The target is a DUF4304 domain-containing protein from Hymenobacter.

Target sequence: MWPEFKARGYRKTGNNFRLYNSDGWGKIVNIQKSSFSDKDAISFTINTGLYLVKADTMFEVAREERFLEPDCLVRKRIGNLNGLQKDLWYELTQATPLEEVGQEVKKDFLSFILPYLDSIESEEDICHQIIRERRPKSVEAIRALFDCGYQDESRQWVEEELSTTIYRAWRQQLTVFKNSLA

Starting minibinder sequence: GRRERRRLRRRKSRALRFALRKFRRAVRDLDQDKTRDASGSRLKRREKRRILRHARRMVRKAHRKLKRALRRYAAVAPDNKELIDAIKVALEMG

Folding the sequences together gives this model.
């Protein structure tokens, strides 16, 4: 994994491989070890994230190049990428050859993670992903789309959520946001 | 005065962001752990129950910490209603 990331200009910090673009967007891969690993078994999975600075302004100071996976608007595990429809966890045990697990991880990384991340080359690509998926259901996502120029799509999404939500706080926040756009 | 209030507000904002990150990760981990067996994982039934119990405990802990961080932030920045409401929505919707 690291050589492919390095060739693409990602920076490695601990279990994070992060690419930040000064235009205000980024991509991250995070290796997540299960908290339930025991002395005989370690499990881990791979998380991905797509970051927009415009969605990160609510906390008064944006993270920018220091963003982490939970700061991302689009967050997907490897098992949910590109038509893959299973929860992928990798197991390391005394009985499992490390090389076999490493080859499986590399195969899945090359087949699912890299094609997904390589398809994202702009703020626009991230916005299109959010618009298509209608996720995450948050005002910061809708505002980021609005600020990126997708104003009609943002207004439409607000109306869809107002017509379908069962959550009082979400309805109230959406109403306030909609009124601020008038 | 003003500089100290601004520093305190920023400190509370960072604590709120950290708490939200922990909550979002805990919620995602619970959701993914619920589907682990359905994907053909070789988890023993006892291990699955242990994983889910732990994941639920982590969500409850992170939820409490996020609520506390929100109260502390709102005390120093009641005017940032947008952020306060966004966290209330996150606490409600998961």
């Amino acid at each position: 994994m690291w050589p492919e990331f390095k060739a693409r200009g990602y920076r490695k910090t601990g279990n994070n491989f992060r690419l930040y673009n000064s235009d205000g967007w980024g991509k991250i891969v995070n290796i997540q070890k299960s908290s339930f690993s025991d002395k005989d078994a370690i499990s881990f999975t791979i998380n991905t994230g797509l970051y927009l600075v415009k969605a990160d302004t609510m906390f008064e100071v944006a993270r920018e190049e220091r963003f982490l996976e939970p700061d991302c608007l689009v967050r997907k595990r490897i098992g949910n990428l590109n038509g893959l429809q299973k929860d992928l966890w990798y197991e390391l045990t005394q009985a499992t050859p490390l090389e076999e697990v490493g080859q499986e991880v590399k195969k899945d990384f090359l087949s699912f993670i890299l094609p997904y991340l390589d398809s994202i080359e702009s703020e626009e690509d991230i916005c299109h992903q959010i618009i298509r998926e209608r996720r995450p259901k948050s005002v910061e996502a809708i505002r980021a789309l609005f600020d990126c120029g997708y104003q009609d799509e943002s207004r439409q999404w607000v109306e869809e959520e107002l017509s379908t939500t069962i959550y009082r706080a979400w309805r109230q926040q959406l109403t306030v946001f909609k009124n601020s756009l008038a | 005065g003003r500089r100290e209030r601004r520093r305190l507000r920023r400190r509370k904002s960072r604590a709120l962001r950290f708490a939200l990150r922990k909550f979002r990760r805990a919620v995602r981990d619970l959701d993914q752990d619920k589907t682990r067996d359905a994907s053909g994982s070789r988890l023993k039934r006892r291990e699955k129950r242990r994983i889910l119990r732990h994941a639920r405990r982590m969500v409850r802990k992170a939820h409490r910490k996020l609520k506390r961080a929100l109260r502390r932030y709102a005390a120093v920045a009641p005017d940032n209603k947008e952020l306060i409401d966004a966290i209330k929505v996150a606490l409600e919707m998961g």

Every structure and every effect on binding described here was computed, and none was measured.

## Variant 1: V89M

Introducing V89M into the binder lowered its predicted affinity for the target. Val89, on the binder's third helix, had nestled against Ala169, Trp170 and Gln173 of the target. Methionine kept the latter two but lost Ala169, and nearby binder Glu92 gave up its packing against target Tyr167 and its hydrogen bond to the Ala169 backbone. The longer side chain probably fitted this close approach poorly. The starting design remained the running best.

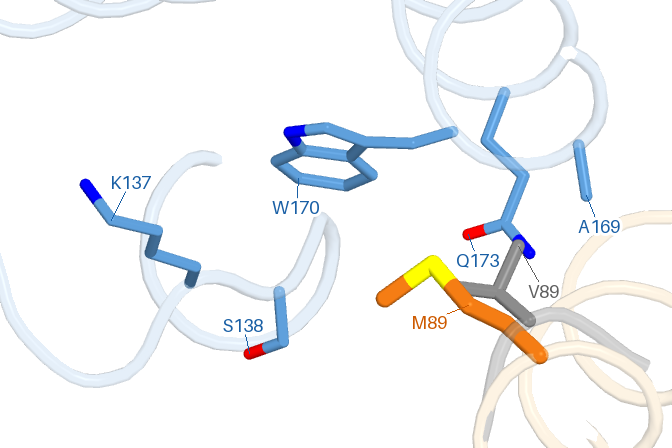
V89M beside target Lys137, Ala169, Trp170 and Gln173, with the old side chain in gray, the new one in orange and target residues in blue. In every panel, a dashed line is a polar contact in that particular model; a bond that most other predictions lack is treated as absent in the text.

## Variant 2: L16R and E92N

For predicted binding, the pairing of L16R and E92N was very harmful. Leu16, on the binder's first helix, had rested against target Phe59, while binder Glu92 had engaged target Tyr167 and Ala169. The variant could not be placed reliably on the target, so its new contacts were unknown. Putting a charge into the hydrophobic contact with Phe59 was a plausible cause, but the two effects could not be separated. Neither replacement was kept.

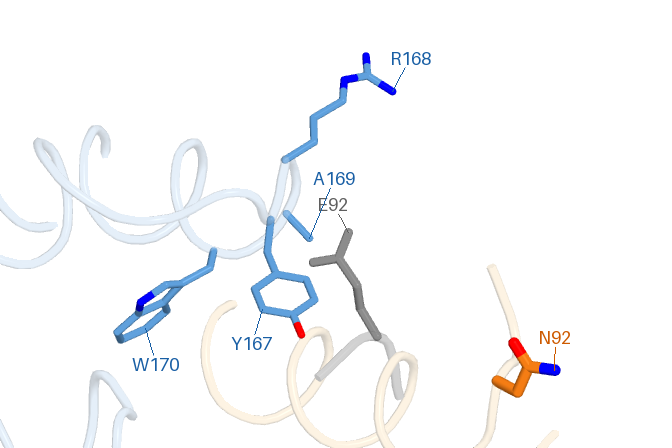
E92N near target Tyr167, Arg168, Ala169 and Trp170, with the variant laid onto the earlier design's pose.

## Variant 3: Y73W

Y73W sent predicted affinity sharply down. Tyr73, on the binder's second helix, had formed a hydrogen bond with target Glu60, and with tryptophan there, no dependable arrangement of the complex emerged. Tryptophan lacks the hydroxyl and needs more room, so it may have disturbed either that bond or the binder's own packing. Tyrosine stayed.

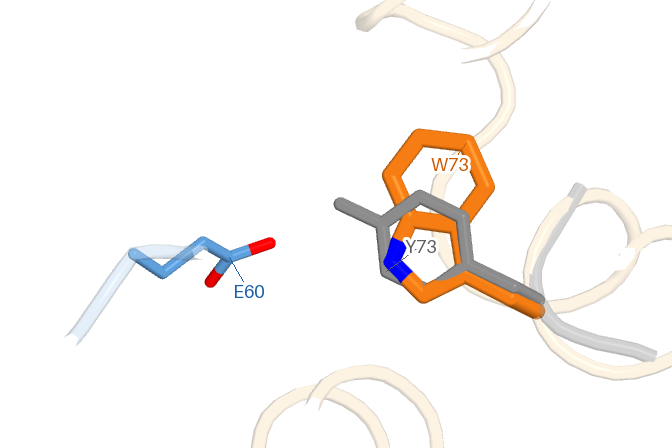
Y73W near target Glu60, with the variant superimposed on the earlier design's pose.

## Variant 4: I51L and V89Q

Compared with the running best, the binder carrying I51L and V89Q showed a loss of predicted affinity. On the second helix, Leu51 lay against target Phe36 as isoleucine had. Gln89 reached the backbone of target Lys137 with a hydrogen bond and still touched Trp170, but left Ala169 and Gln173. Binder Arg9 and Tyr73 also lost hold of target Glu60. A longer, polar residue at 89 seemed the likelier cause, though it was not tested alone, and both replacements were dropped.

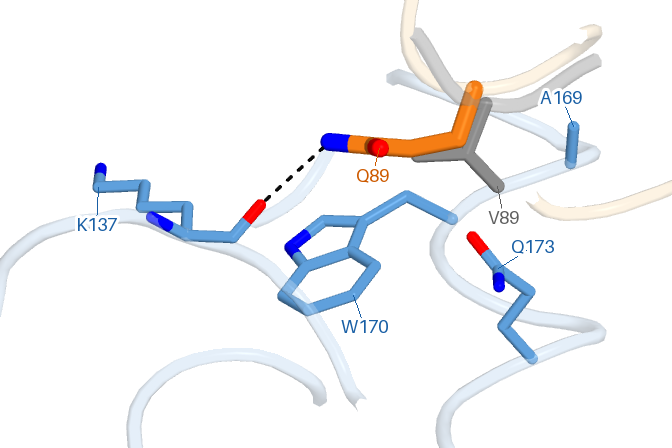
V89Q with target Lys137, Ala169, Trp170 and Gln173.

## Variant 5: D85L

Introducing D85L raised the binder's predicted affinity. Asp85, on the third helix, had only grazed target Gln173, whereas leucine settled against Ala169, Gln172 and Gln173. A carboxylate is costly to strip of water, and leucine probably did better by covering the alanine methyl and the aliphatic stems of the glutamines. Elsewhere, binder Arg24 traded its salt bridge with target Glu140 for contact with Pro70, close to the target's Arg75. This variant became the running best.

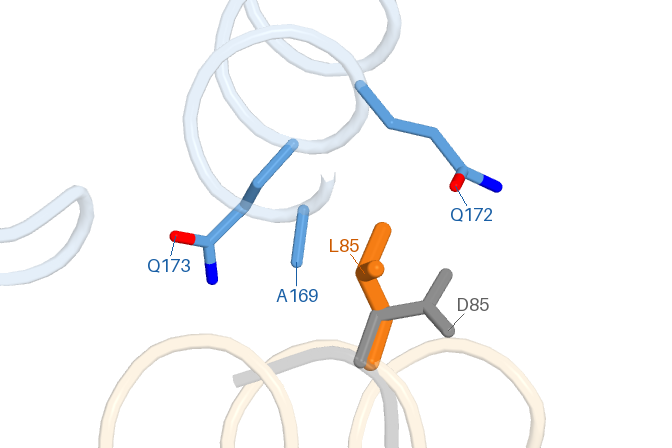
D85L with target Ala169, Gln172 and Gln173.

## Variant 6: M93I

For modelled binding, M93I was essentially inconsequential. Met93, at the end of the binder's third helix, had leaned on target Tyr167 and Trp170, and isoleucine did the same. These aromatic rings seemed to accept a branched hydrophobic partner as readily as a flexible one. The running best kept methionine.

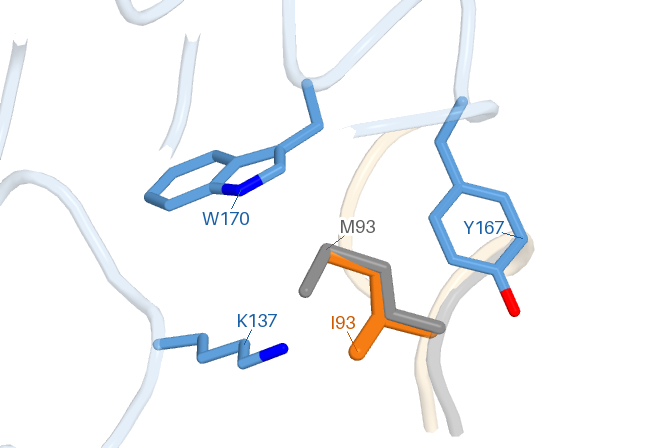
M93I with target Lys137, Tyr167 and Trp170.

## Variant 7: R42G and E92R

With R42G and E92R, predicted affinity fell steeply. Binder Glu92 had lain along target Tyr167, Arg168 and Ala169 and hydrogen-bonded to the backbone from Arg168 to Trp170. Arginine, which cannot accept such bonds as a carboxylate does, made no lasting contact. Position 42, on the second helix, had no stable target partner before or after, but glycine can loosen a helix, and nearby binder Arg36 and Leu43 now touched target Phe36. Either replacement, or their combination, could have been responsible, and neither was kept.

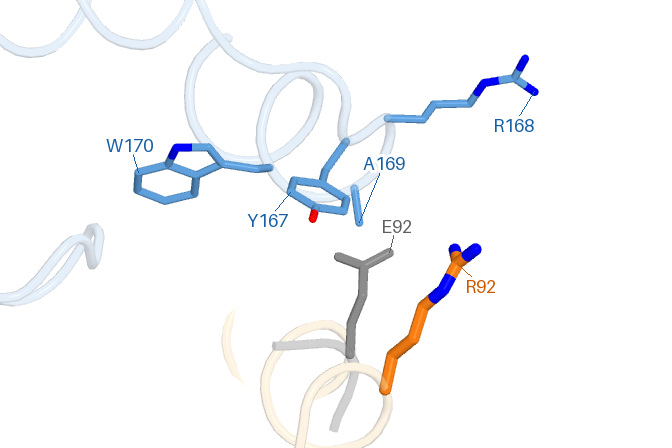
E92R with target Tyr167, Arg168, Ala169 and Trp170.

## Variant 8: R24K and T35L

Against the running best, the binder carrying R24K and T35L showed a gain in predicted affinity. Both sit on the first helix. Arg24 had touched target Pro70 and hydrogen-bonded to its backbone, but held its charge close to target Arg75; lysine only brushed these residues. Leu35 gave up threonine's hydrogen bond to target Arg77 and just reached Asn80.

Target Arg77 also switched its salt bridge from binder Asp31 to Asp29, and binder Leu20 came against target Met58. Reduced repulsion near Arg75 may have helped, though the contacts offered no clear explanation. Both replacements were carried forward alongside D85L.

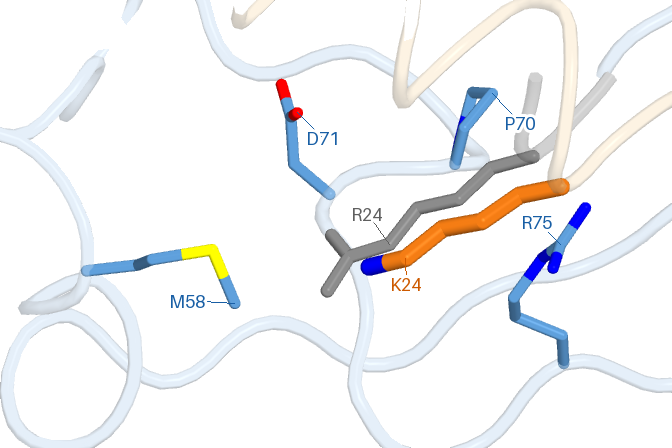
R24K with target Met58, Pro70, Asp71 and Arg75.

## Variant 9: R9K and R50V

Introducing R9K and R50V left predicted affinity about where it was. Arg9, on the first helix, had no persistent contact in the running best, and lysine merely skimmed target Glu60. On the second helix, Val50 met target Phe36 as arginine had, suggesting that the ring needed some hydrocarbon surface more than a positive charge. The running best was unchanged.

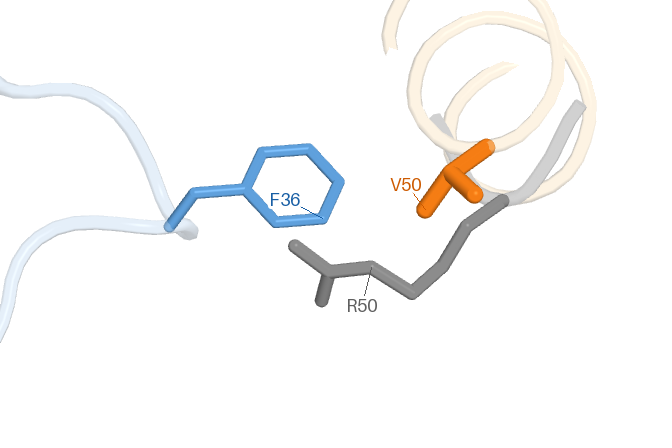
R50V with target Phe36.

## Variant 10: R28F and D33A

For predicted binding, R28F together with D33A was beneficial. Arg28, on the first helix, had made a hydrogen bond to target Asn47 and a salt bridge to Glu69, at the price of sitting beside the target's Arg75 and Arg77. Phenylalanine instead lay across target Arg75, Lys76 and Arg77, residues whose long side chains can offer a ring considerable surface. Further along the helix, Asp33 had been close to target Asp87, which alanine touched only lightly.

Binder Leu35 also gained a main-chain hydrogen bond with that aspartate. Each replacement removed a like-charge pairing, which probably helped, but neither could be credited alone. Both entered the running best.

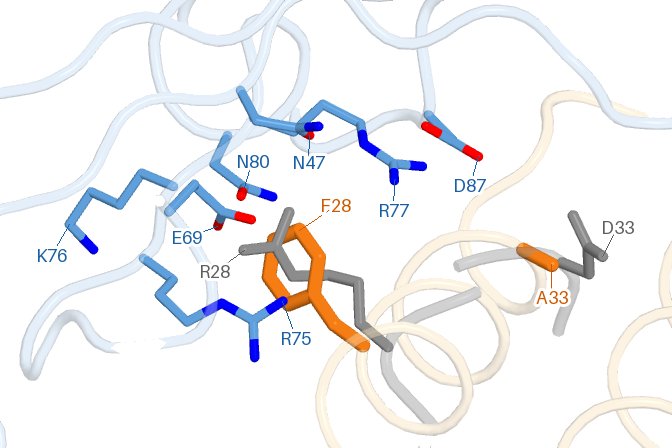
R28F and D33A with target Asn47, Glu69, Arg75, Lys76, Arg77, Asn80 and Asp87.

## Variant 11: L85E and V89E

L85E with V89E brought predicted affinity down. Binder Leu85 and Val89 had together covered target Ala169, Trp170, Gln172 and Gln173. Glu85 found no stable partner, Glu89 scarcely reached Gln173, and the salt bridge from binder Glu82 to target Arg143 disappeared. The carboxylates presumably preferred water to this uncharged patch, and the variant was set aside.

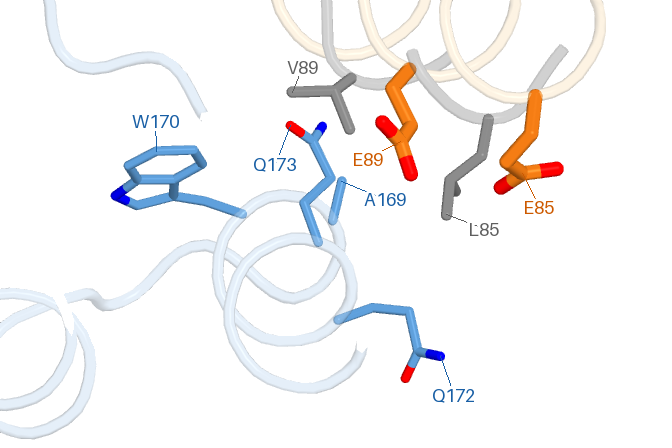
L85E and V89E with target Ala169, Trp170, Gln172 and Gln173.

## Variant 12: E82F and V89A

Relative to the running best, the binder carrying E82F and V89A showed little change in predicted affinity. On the third helix, Phe82 forfeited the salt bridge to target Arg143 and made only glancing contact with it and Glu140. Ala89 lost target Gln173 but held Trp170 and also Ala169, which all the longer replacements had lost. That suggested a preference for a small nonpolar residue at 89, although the two changes might have offset each other. Neither was adopted.

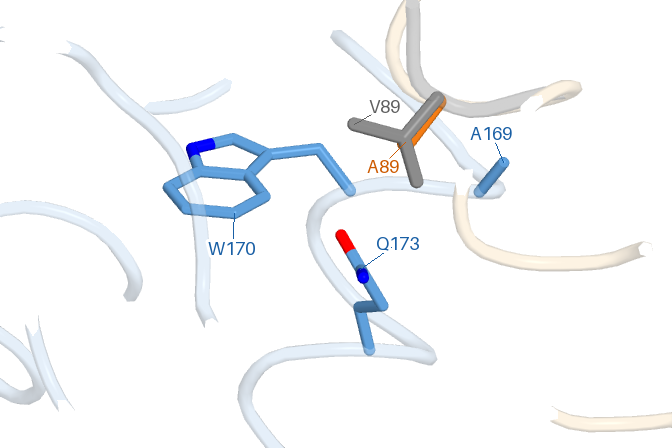
V89A with target Ala169, Trp170 and Gln173.

## Variant 13: E92R and M93G

Introducing E92R and M93G kept predicted affinity roughly level. Binder Arg92 retained contact with target Tyr167 but none of glutamate's backbone hydrogen bonds, and Gly93 lost methionine's packing against target Lys137, Tyr167 and Trp170. The contacts did not explain why this cost so little. The result cautioned against blaming E92R alone for variant 7, where both the accompanying replacement and the parent design differed. Glu92 and Met93 stayed.

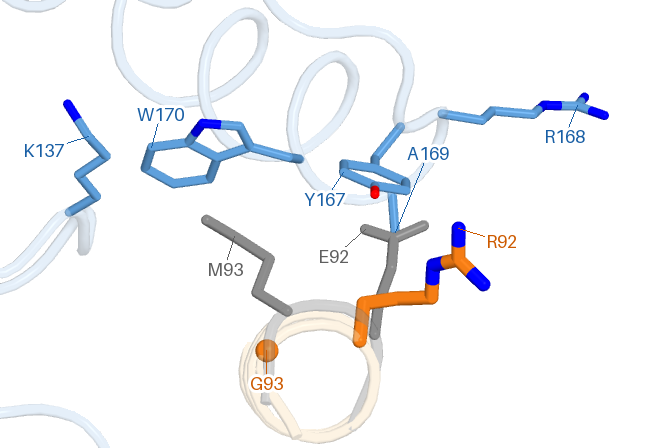
E92R and M93G with target Lys137, Tyr167, Arg168, Ala169 and Trp170.

## Variant 14: H54L

For computed binding, H54L made little difference. His54, on the binder's second helix, had hydrogen-bonded to target Ser35 and rested on Phe36. Leucine preserved only the Phe36 contact, and binder Arg50 slipped off that ring. The hydrogen bond apparently contributed little, or nonpolar packing made up for it. The running best retained histidine.

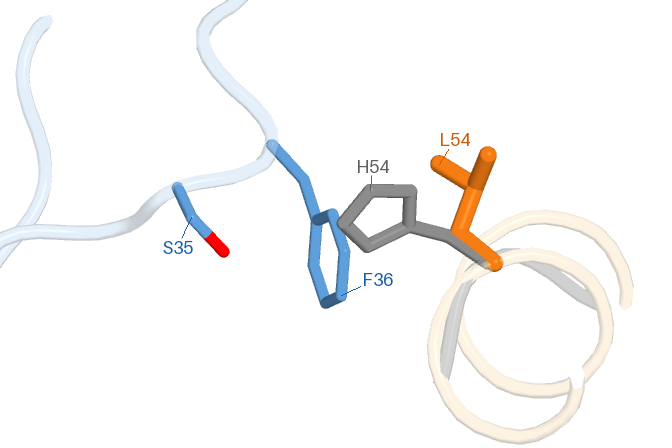
H54L with target Ser35 and Phe36.

## Variant 15: H54K

With H54K, predicted affinity stayed essentially flat. Binder Lys54 lay against target Phe36 and formed a hydrogen bond to the backbone of Ser35, largely reproducing histidine's role. Three quite different side chains had thus fared alike here, perhaps because each could reach the ring. This replacement was not kept.

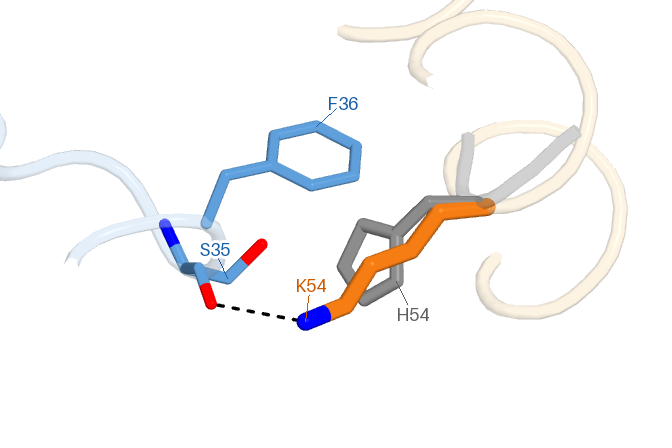
H54K with target Ser35 and Phe36.

## What the target wants from a binder

The best design overall was variant 10, which carried R24K, R28F, D33A, T35L and D85L. Its predicted binding was far better than that of the start, and its interface was modelled with confidence.

Final sequence: GRRERRRLRRRKSRALRFALRKFKRAVFDLDQAKLRDASGSRLKRREKRRILRHARRMVRKAHRKLKRALRRYAAVAPDNKELILAIKVALEMG

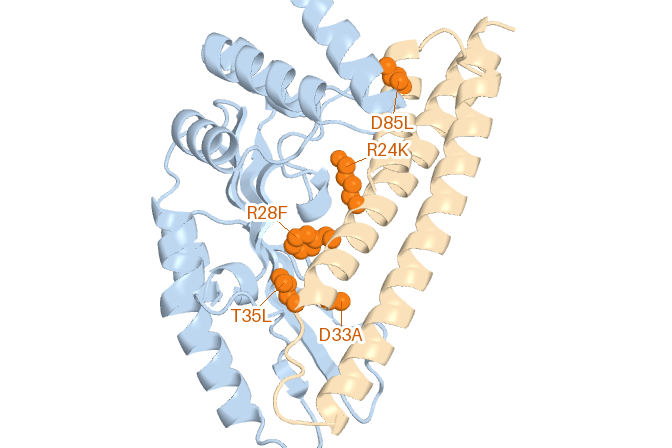
The whole final complex, with the target in pale blue, the binder in pale orange and the side chains that differ from the start as orange spheres.

The binder's first and third helices carried most of the modelled interface. Its Leu16, Leu20, Leu83 and Ala86 gathered around target Met58 and Phe59, while its Arg17, Arg21, Arg25 and Asp29 paired with target Asp56, Asp71, Glu69 and Arg77, respectively. Most of these positions were never varied. On the first helix, the predictions favored an aromatic residue at 28 against the target's basic stretch from Arg75 to Arg77, a small neutral one at 33 near target Asp87, lysine at 24 and leucine at 35, all on the evidence of paired replacements.

On the third helix, they favored leucine at 85, the only gain traced to a single replacement, and a compact nonpolar residue at 89 against target Ala169 and Trp170. Binder positions 50, 54 and 93 were tolerant, and the evidence for glutamate at 92 was mixed. The predictions disfavored carboxylates at 85, long or polar side chains at 89 and tryptophan in place of Tyr73. Less certainly, they argued against arginine at 16, glycine at 42, and charges at 28 and 33 that match those on the facing target surface.